Designing a minibinder against a Rhodobacterales flavin reductase

This site on flavin reductase from Rhodobacterales confronts a binder with mixed chemistry. Loops rich in serine and glycine expose hydroxyls and backbone groups, which must give up water when covered, while aromatic rings and positively charged side chains lie nearby. A 90-residue helical minibinder has to accommodate them all at once.

Target sequence: MTEPSPKEFRDAMRAFVGNCSVITTGEGEAATGLIVTSAISLSAEPPLLLACINRSSSSWPVLKESGKFGWSSLGAAHQPVAERFSGFGGVKGPARYDGAEWETAVTGARLLTGAPTAFDCTVEEMIDRATHSILIGRVQAIRITEGAGALIYWNGAYRSLT

Starting binder sequence: SLDNVQEYLEGLSLEEAAELVKAMKEEYDESLDDSTPEGRDLKKQIEEAEEMLKNGEKPSADDLQALVDYINFILIMAYGVSWFGAYLAQ

Predicted starting complex, target first:
């Protein structure tokens, strides 16, 4: 018997609803970040989050070196933020942050102003598995914006929920 | 290994960069298409890199890294799971 092929696996996961959020890290010219659909809570006590970060991502070495990150969920109006953090239109590096407002709390990592939820985190652990690292973050501060809705990715498109 | 992709990209020869971009194009043709704005934009960026290489110019390591980031994003968003590091490890 053989494992499912990569294509079989990808086809099966196509039906998954992706909750859109951004992971932000680095400062100055090193400032960067990425959109993820793998970020989820791990524990409430202590307050831990996790996400899977491709080791080939430009954000991966910056996460490892800085030891801190922001995790901001995306609201209904935040498709432009998702696009910039994806690289749409060739956007890269610090330019990903343009067009939105950002704030800091404890670690200095940037959090999206107006995000439905935003978490300021220290990197507790990065665990390598195959092509990815499981990023475990310890939450230091929380920001909440009520009434911001949500942004998801499903069936090849962004969708806004209000 | 995948320990420092930026350093790897900086060290590529012109011929090695051409092979990388060819692999990106092959993955695009196999797994993606131009039915979405994101797919059309990625296709355009790959083709721009191909044109540079055809003219004997190596894309910068930053531009190659941006392509890696973008193709990873599109496959995750289009299929909901897969991150691309696997074929860089092949």
């Amino acid at each position: 018997m053989t494992e499912p092929s990569p294509k079989e696996f990808r086809d099966a996961m196509r039906a998954f609803v992706g909750n859109c959020s951004v992971i932000t890290t680095g400062e100055g010219e090193a400032a960067t970040g990425l959109i993820v659909t793998s970020a989820i809570s791990l524990s409430a006590e202590p307050p831990l989050l996790l996400a899977c970060i491709n080791r080939s991502s430009s954000s991966w070495p910056v996460l490892k070196e800085s030891g801190k990150f922001g995790w901001s969920s995306l609201g209904a109006a935040h498709q432009p933020v998702a696009e910039r953090f994806s690289g749409f239109g060739g956007v890269k590096g610090p330019a990903r942050y343009d067009g939105a407002e950002w704030e800091t709390a404890v670690t200095g990592a940037r959090l999206l102003t107006g995000a439905p939820t935003a978490f300021d985190c220290t990197v507790e652990e990065m665990i390598d598995r195959a092509t990815h690292s499981i990023l475990i973050g310890r939450v230091q501060a929380i920001r909440i914006t009520e009434g911001a809705g949500a942004l998801i990715y499903w069936n090849g498109a962004y969708r806004s929920l209000t | 290994s995948l320990d420092n992709v930026q350093e790897y990209l900086e060290g590529l020869s012109l011929e090695e960069a051409a092979e990388l971009v060819k692999a990106m194009k092959e993955e695009y043709d196999e797994s993606l298409d131009d039915s979405t704005p994101e797919g059309r934009d990625l296709k355009k960026q790959i083709e721009e890199a191909e044109e540079m290489l055809k003219n004997g110019e190596k894309p910068s390591a930053d531009d190659l890294q941006a392509l890696v980031d973008y193709i990873n994003f599109i496959l995750i968003m289009a299929y909901g799971v897969s991150w691309f590091g696997a074929y860089l490890a092949q």

All structures and binding outcomes here are in silico predictions from a model's assessment of the interface, not measurements. Each candidate is built from, and compared with, the parent sequence, meaning the best design so far.

The first candidate is D41R/D69S/F73L. In binder helix 3, D41 rests against target F88 and hydrogen bonds to the G89 backbone. In helix 4, D69 hydrogen bonds to target S58 and forms a salt bridge with R96, while binder F73 lies against target I35 and S86. Computed binding goes down sharply, and the model finds no reliable bound arrangement. Losing both aspartates near a basic surface may contribute, but the three effects cannot be separated.

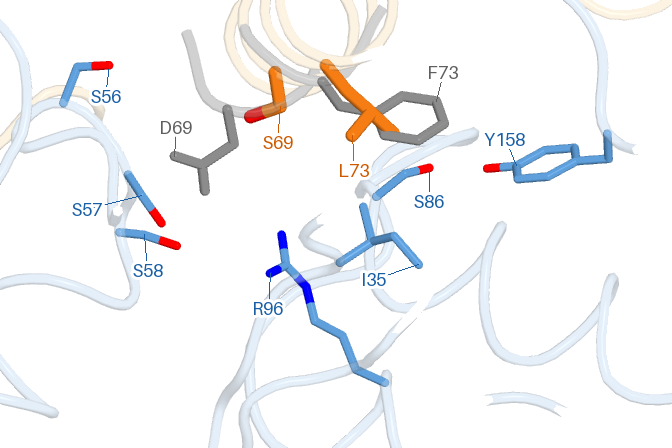
F73L and D69S near target I35, S58, S86 and R96, with old side chains gray, new ones orange and target residues blue. Each close-up shows one of several predicted models, with close polar atoms joined by dashes; the text goes by what most predictions agree on, which may be fewer bonds.

N72Y/G80V changes an asparagine in helix 4 that hydrogen bonds to target S56, and a loop glycine that grazes target M13. The result is a predicted loss, with no trustworthy placement of the binder. Tyrosine may crowd a polar spot, or valine may restrict the loop.

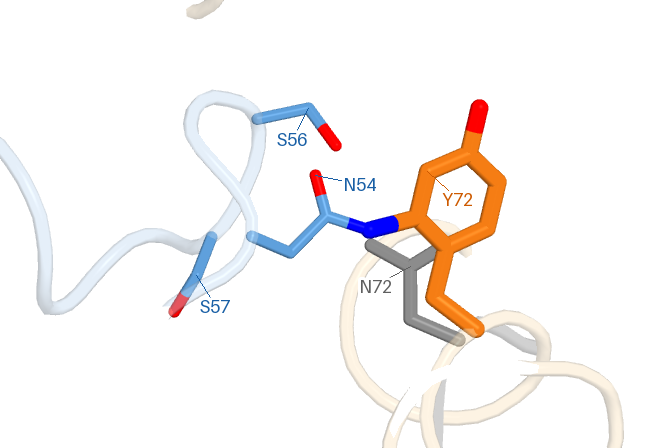
N72Y beside target N54, S56 and S57.

Next comes M77Y/V81I/G85Y. Binder M77, in helix 4, meets target T37 and Y153; loop residue V81 touches target F9; and G85, in helix 5, just reaches target T131. Predicted binding is about the same, so the parent sequence stays. Y77 keeps the contact with target Y153 and makes a backbone hydrogen bond to T37, I81 touches target F9 and R10, and Y85 covers target R55, S56 and T131. Binder L2 and D3 lose their hold on R55, so gains and losses may cancel.

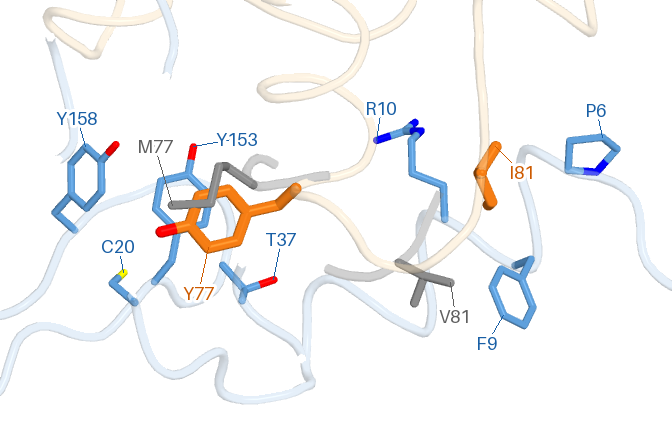
M77Y and V81I among target F9, R10, T37 and Y153.

D41N removes the charge from the aspartate beside target F88 and G89. Computed binding hardly moves, and the substitution is not kept. N41 still leans on F88 but loses the hydrogen bond to G89, suggesting that neither this bond nor the charge is essential.

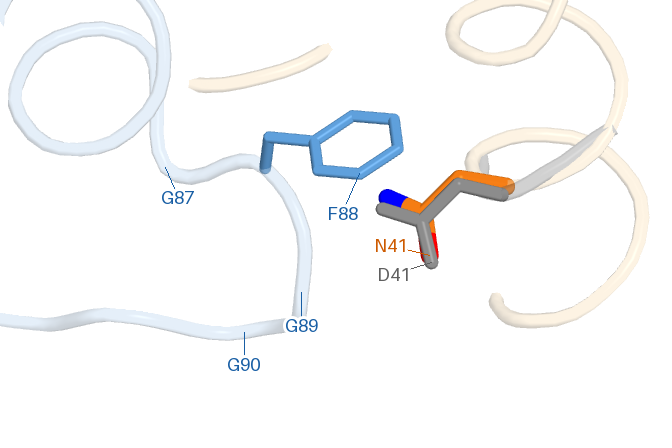
D41N beside the target loop from G87 to G90.

L2V shortens a residue in the binder's N-terminal loop that touches target R55 and T131. Affinity is expected to stay about level, and leucine remains. Valine makes no lasting contact, and the links from binder D3 to target R55 and from binder V81 to target F9 also disappear. The N-terminal contacts therefore seem to contribute little.

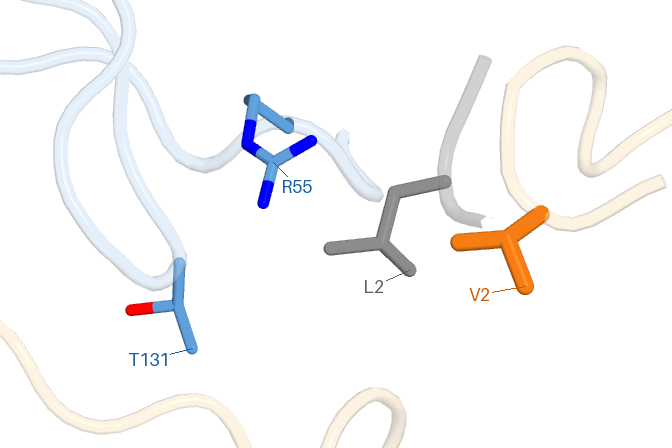
L2V near target R55 and T131.

N72D puts a negative charge on the side chain that hydrogen bonds to target S56. Computed binding goes up, and this becomes the parent sequence. D72 now nestles against target N54 and hydrogen bonds to it. A carboxylate of nearly the same size as the old amide plausibly makes a good acceptor for N54 without needing extra room.

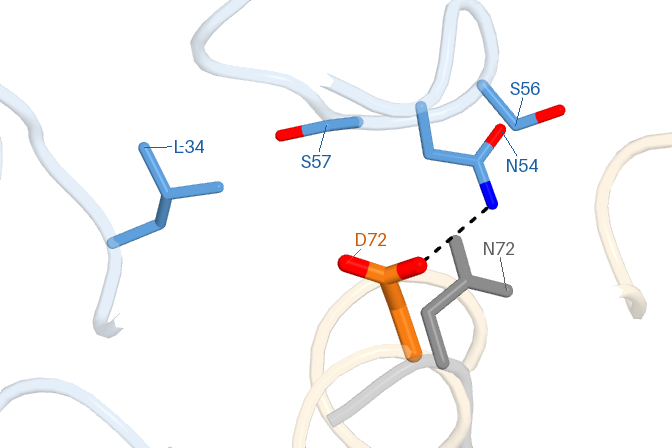
N72D with target N54, S56 and S57.

D41H/D69Y places rings at the aspartate beside target F88 and G89 and at the one engaging target S58 and R96. The predicted loss is large, and no dependable complex emerges. Since position 41 tolerates asparagine, suspicion falls on bulky tyrosine in the polar niche at 69, although histidine could also be responsible.

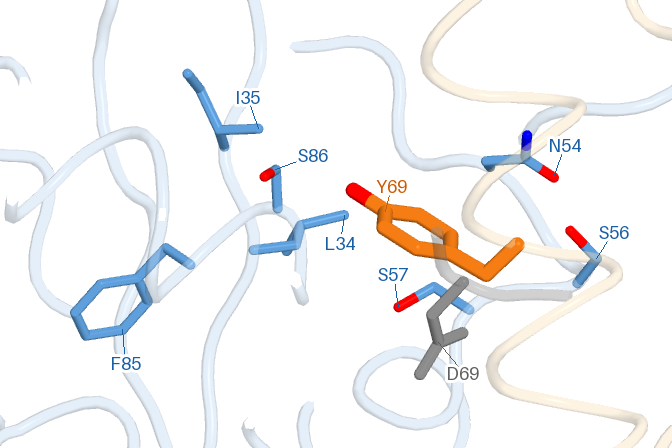
D69Y near target I35, N54, S56, F85 and S86.

D69Q/F73S alters that same partner of target S58 and R96, along with the phenylalanine against target I35 and S86. The pair is computed to be strongly favorable, and both substitutions enter the parent sequence. Q69 keeps the hydrogen bonds to target S58 and touches S57, without the salt bridge, while S73 only brushes its old neighbors. Elsewhere, binder S31 and E38 gain hydrogen bonds to target R10 and Y153, respectively, and binder L2 reaches target S56. Removing the ring may let the binder settle differently, though neither substitution is tested alone.

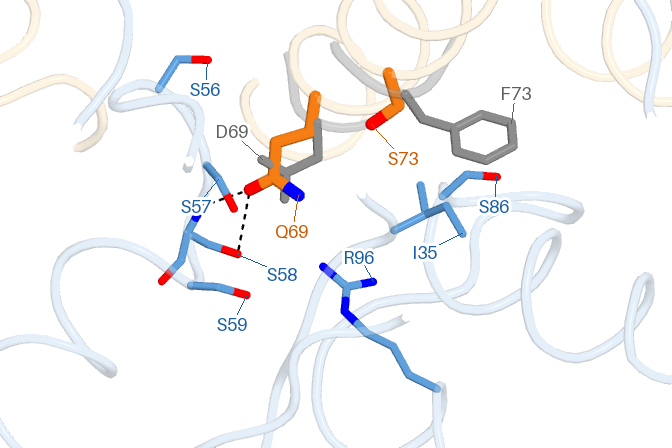
D69Q and F73S with target I35, S57, S58, S86 and R96.

A86E introduces an acid into helix 5, where alanine has no persistent target contact. By the model, this candidate is much less likely to bind. E86 scarcely reaches target P6, while binder E38 loses target Y153 and binder L2 loses target S56. The local contact does not explain so large an effect; a shift of the whole binder is one possibility.

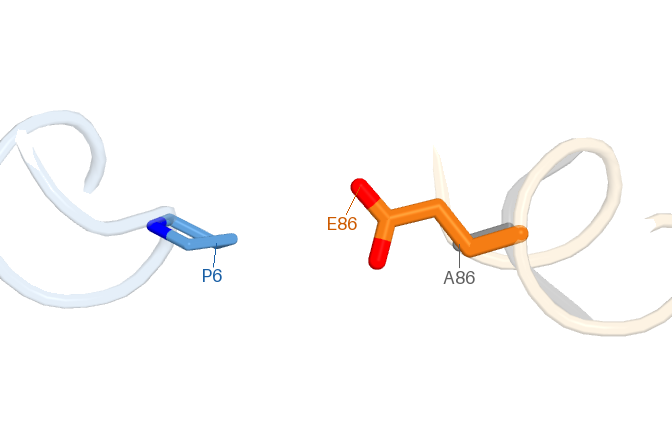
A86E near target P6.

In S31Y/V68I/Q69D, the helix 2 serine hydrogen bonds to target R10, the helix 4 valine skims target S56, and the glutamine engages target S57 and S58. The combination is expected to enhance affinity and becomes the parent sequence. Y31 both hydrogen bonds to R10 and lies against it, and D69 restores the salt bridge to target R96 while holding S58. I68 has no stable contact, and binder L2 lets go of target T131. The added ring and the recovered charge pair are both plausible contributors. The result also hints that the earlier gain does not depend on glutamine.

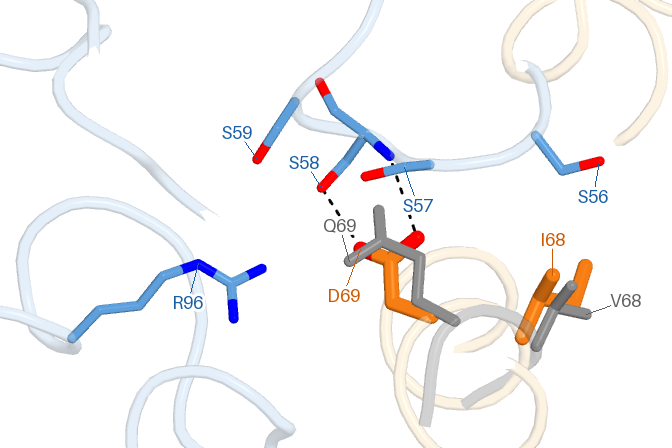
Q69D and V68I with target S56, S57, S58 and R96.

D63E/I76S/M77G falls entirely within helix 4. D63 forms a salt bridge with target K92, I76 touches target N54, and M77 now sits among target I35, T37, Y153 and Y158. Computed binding drops steeply. All three new residues make little or no contact, and binder E38, A66 and Y79 lose contacts with target Y153, K92 and R10, respectively. Binder Y79 instead meets target M13 and T37, and binder S82 bonds to target N54. Glycine probably leaves a hydrophobic patch uncovered and may weaken the helix, but its share is uncertain.

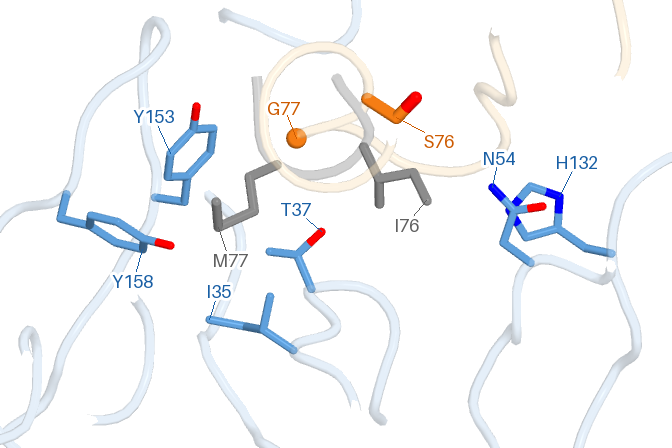
M77G and I76S among target I35, T37, N54, Y153 and Y158.

D72P/V81E replaces the hydrogen bond partner of target N54 and the valine against target F9 and R10. A large predicted loss follows. P72 retains only a glancing contact with N54, and E81 is barely within reach of target R10 and H132. Binder E38 gains contact with target F88 but loses its hydrogen bond to Y153. Proline may distort helix 4, and glutamate may be a poor match for the F9 ring.

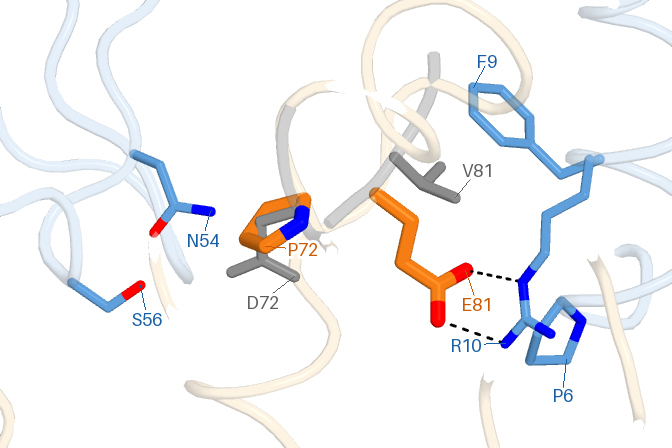
V81E and D72P with target F9, R10, N54 and S56.

Y31F removes the hydroxyl from the tyrosine that lies along target R10 and hydrogen bonds to it. The change is computed to be roughly neutral and is not carried forward. F31 rests against target K7 and R10, suggesting that the hydrogen bond is dispensable.

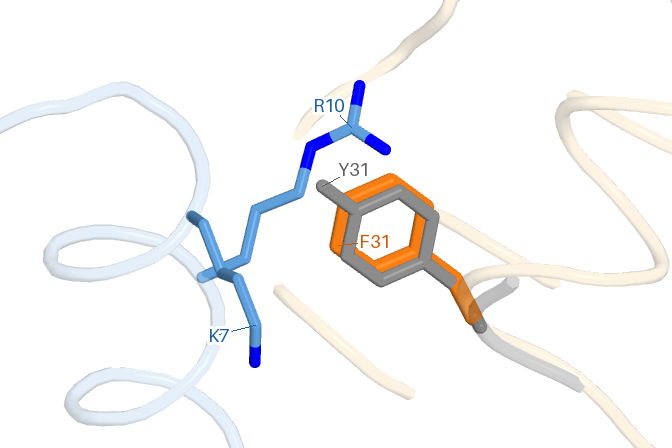
Y31F beside target K7 and R10.

Y31R exchanges the same partner of target R10 for a positively charged residue. Predicted affinity is essentially unchanged, so tyrosine stays. R31 still lies against R10 despite their like charges. Contact from a large side chain may matter more here than its particular chemistry.

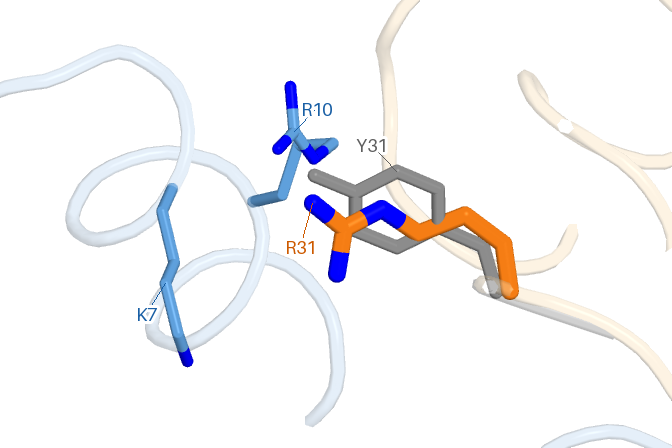
Y31R beside target K7 and R10.

S82N enlarges a binder loop residue that lightly touches target R10, N54, T131 and H132. It is expected to reduce affinity. Yet N82 hydrogen bonds to N54 and T131 and fits against both, as well as H132. These contacts do not explain the loss, though burying an amide can cost more in lost hydration than its new bonds repay.

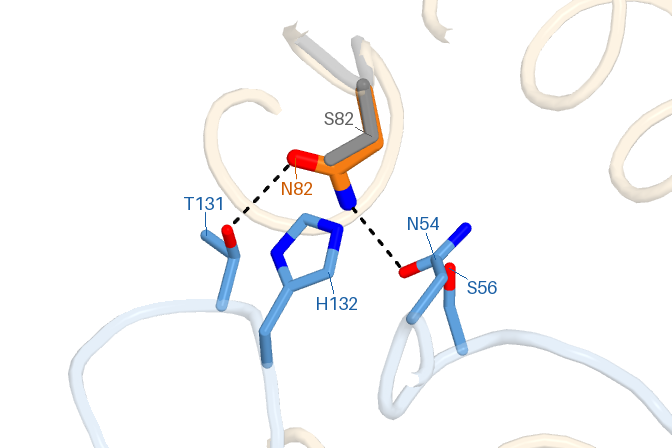
S82N among target N54, S56, T131 and H132.

I76H puts a polar ring in place of the helix 4 isoleucine touching target N54. Computed binding holds about steady, leaving the parent sequence as it is. H76 contacts target V36 and hydrogen bonds to the backbone and side chain of T37, apparently an even trade.

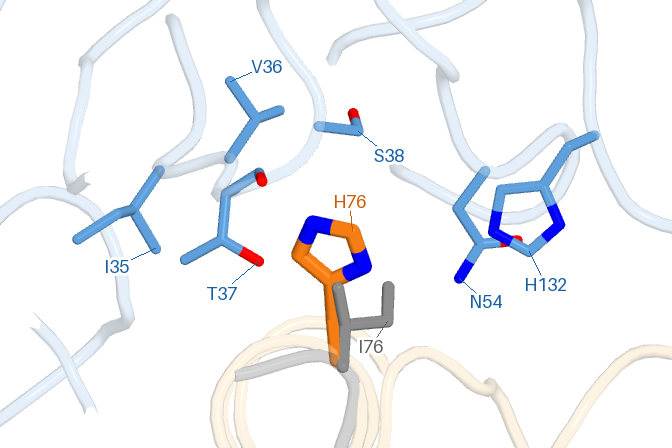
I76H with target V36, T37 and N54.

The best design overall carries S31Y/V68I/N72D/F73S, with D69 back as it began. It shows a large predicted gain over the start, and its interface is modelled with confidence.

Final binder sequence: SLDNVQEYLEGLSLEEAAELVKAMKEEYDEYLDDSTPEGRDLKKQIEEAEEMLKNGEKPSADDLQALIDYIDSILIMAYGVSWFGAYLAQ

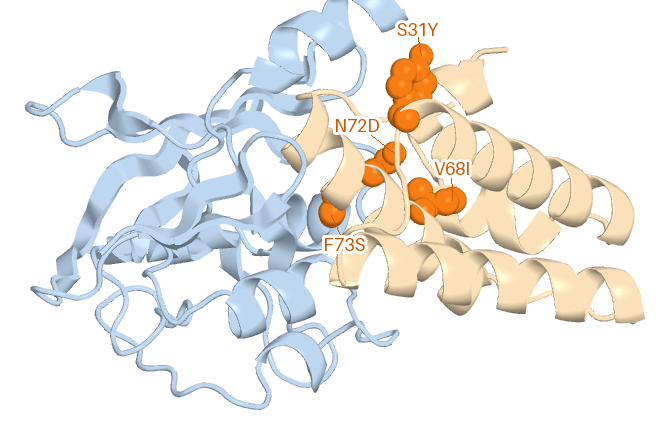
The final complex, with the target pale blue, the binder pale orange and the side chains that differ from the start as orange spheres.

For this target, the predictions favor an interface carried by binder helix 4. Short acids suit its polar stretch: D63 faces target K92, D69 faces S58 and R96, and D72 faces N54, although glutamine also appears workable at 69. A small residue at 73, beside target S86, features in the best designs. Farther along, the predictions favor a large, mostly nonpolar side chain at 77 against target Y153, and valine or isoleucine at 81 against target F9. Binder Y70 covers the target loop around F88, binder E38 reaches target Y153, and position 31 accepts tyrosine, phenylalanine or arginine against target R10.

The predictions argue most directly against glutamate at binder position 86 and asparagine at 82. Serine or tyrosine at 69, tyrosine or proline at 72, glycine at 77 and glutamate at 81 are also suspect, though each appears only alongside other substitutions. Extra hydrogen bonds alone are no assurance of better computed binding.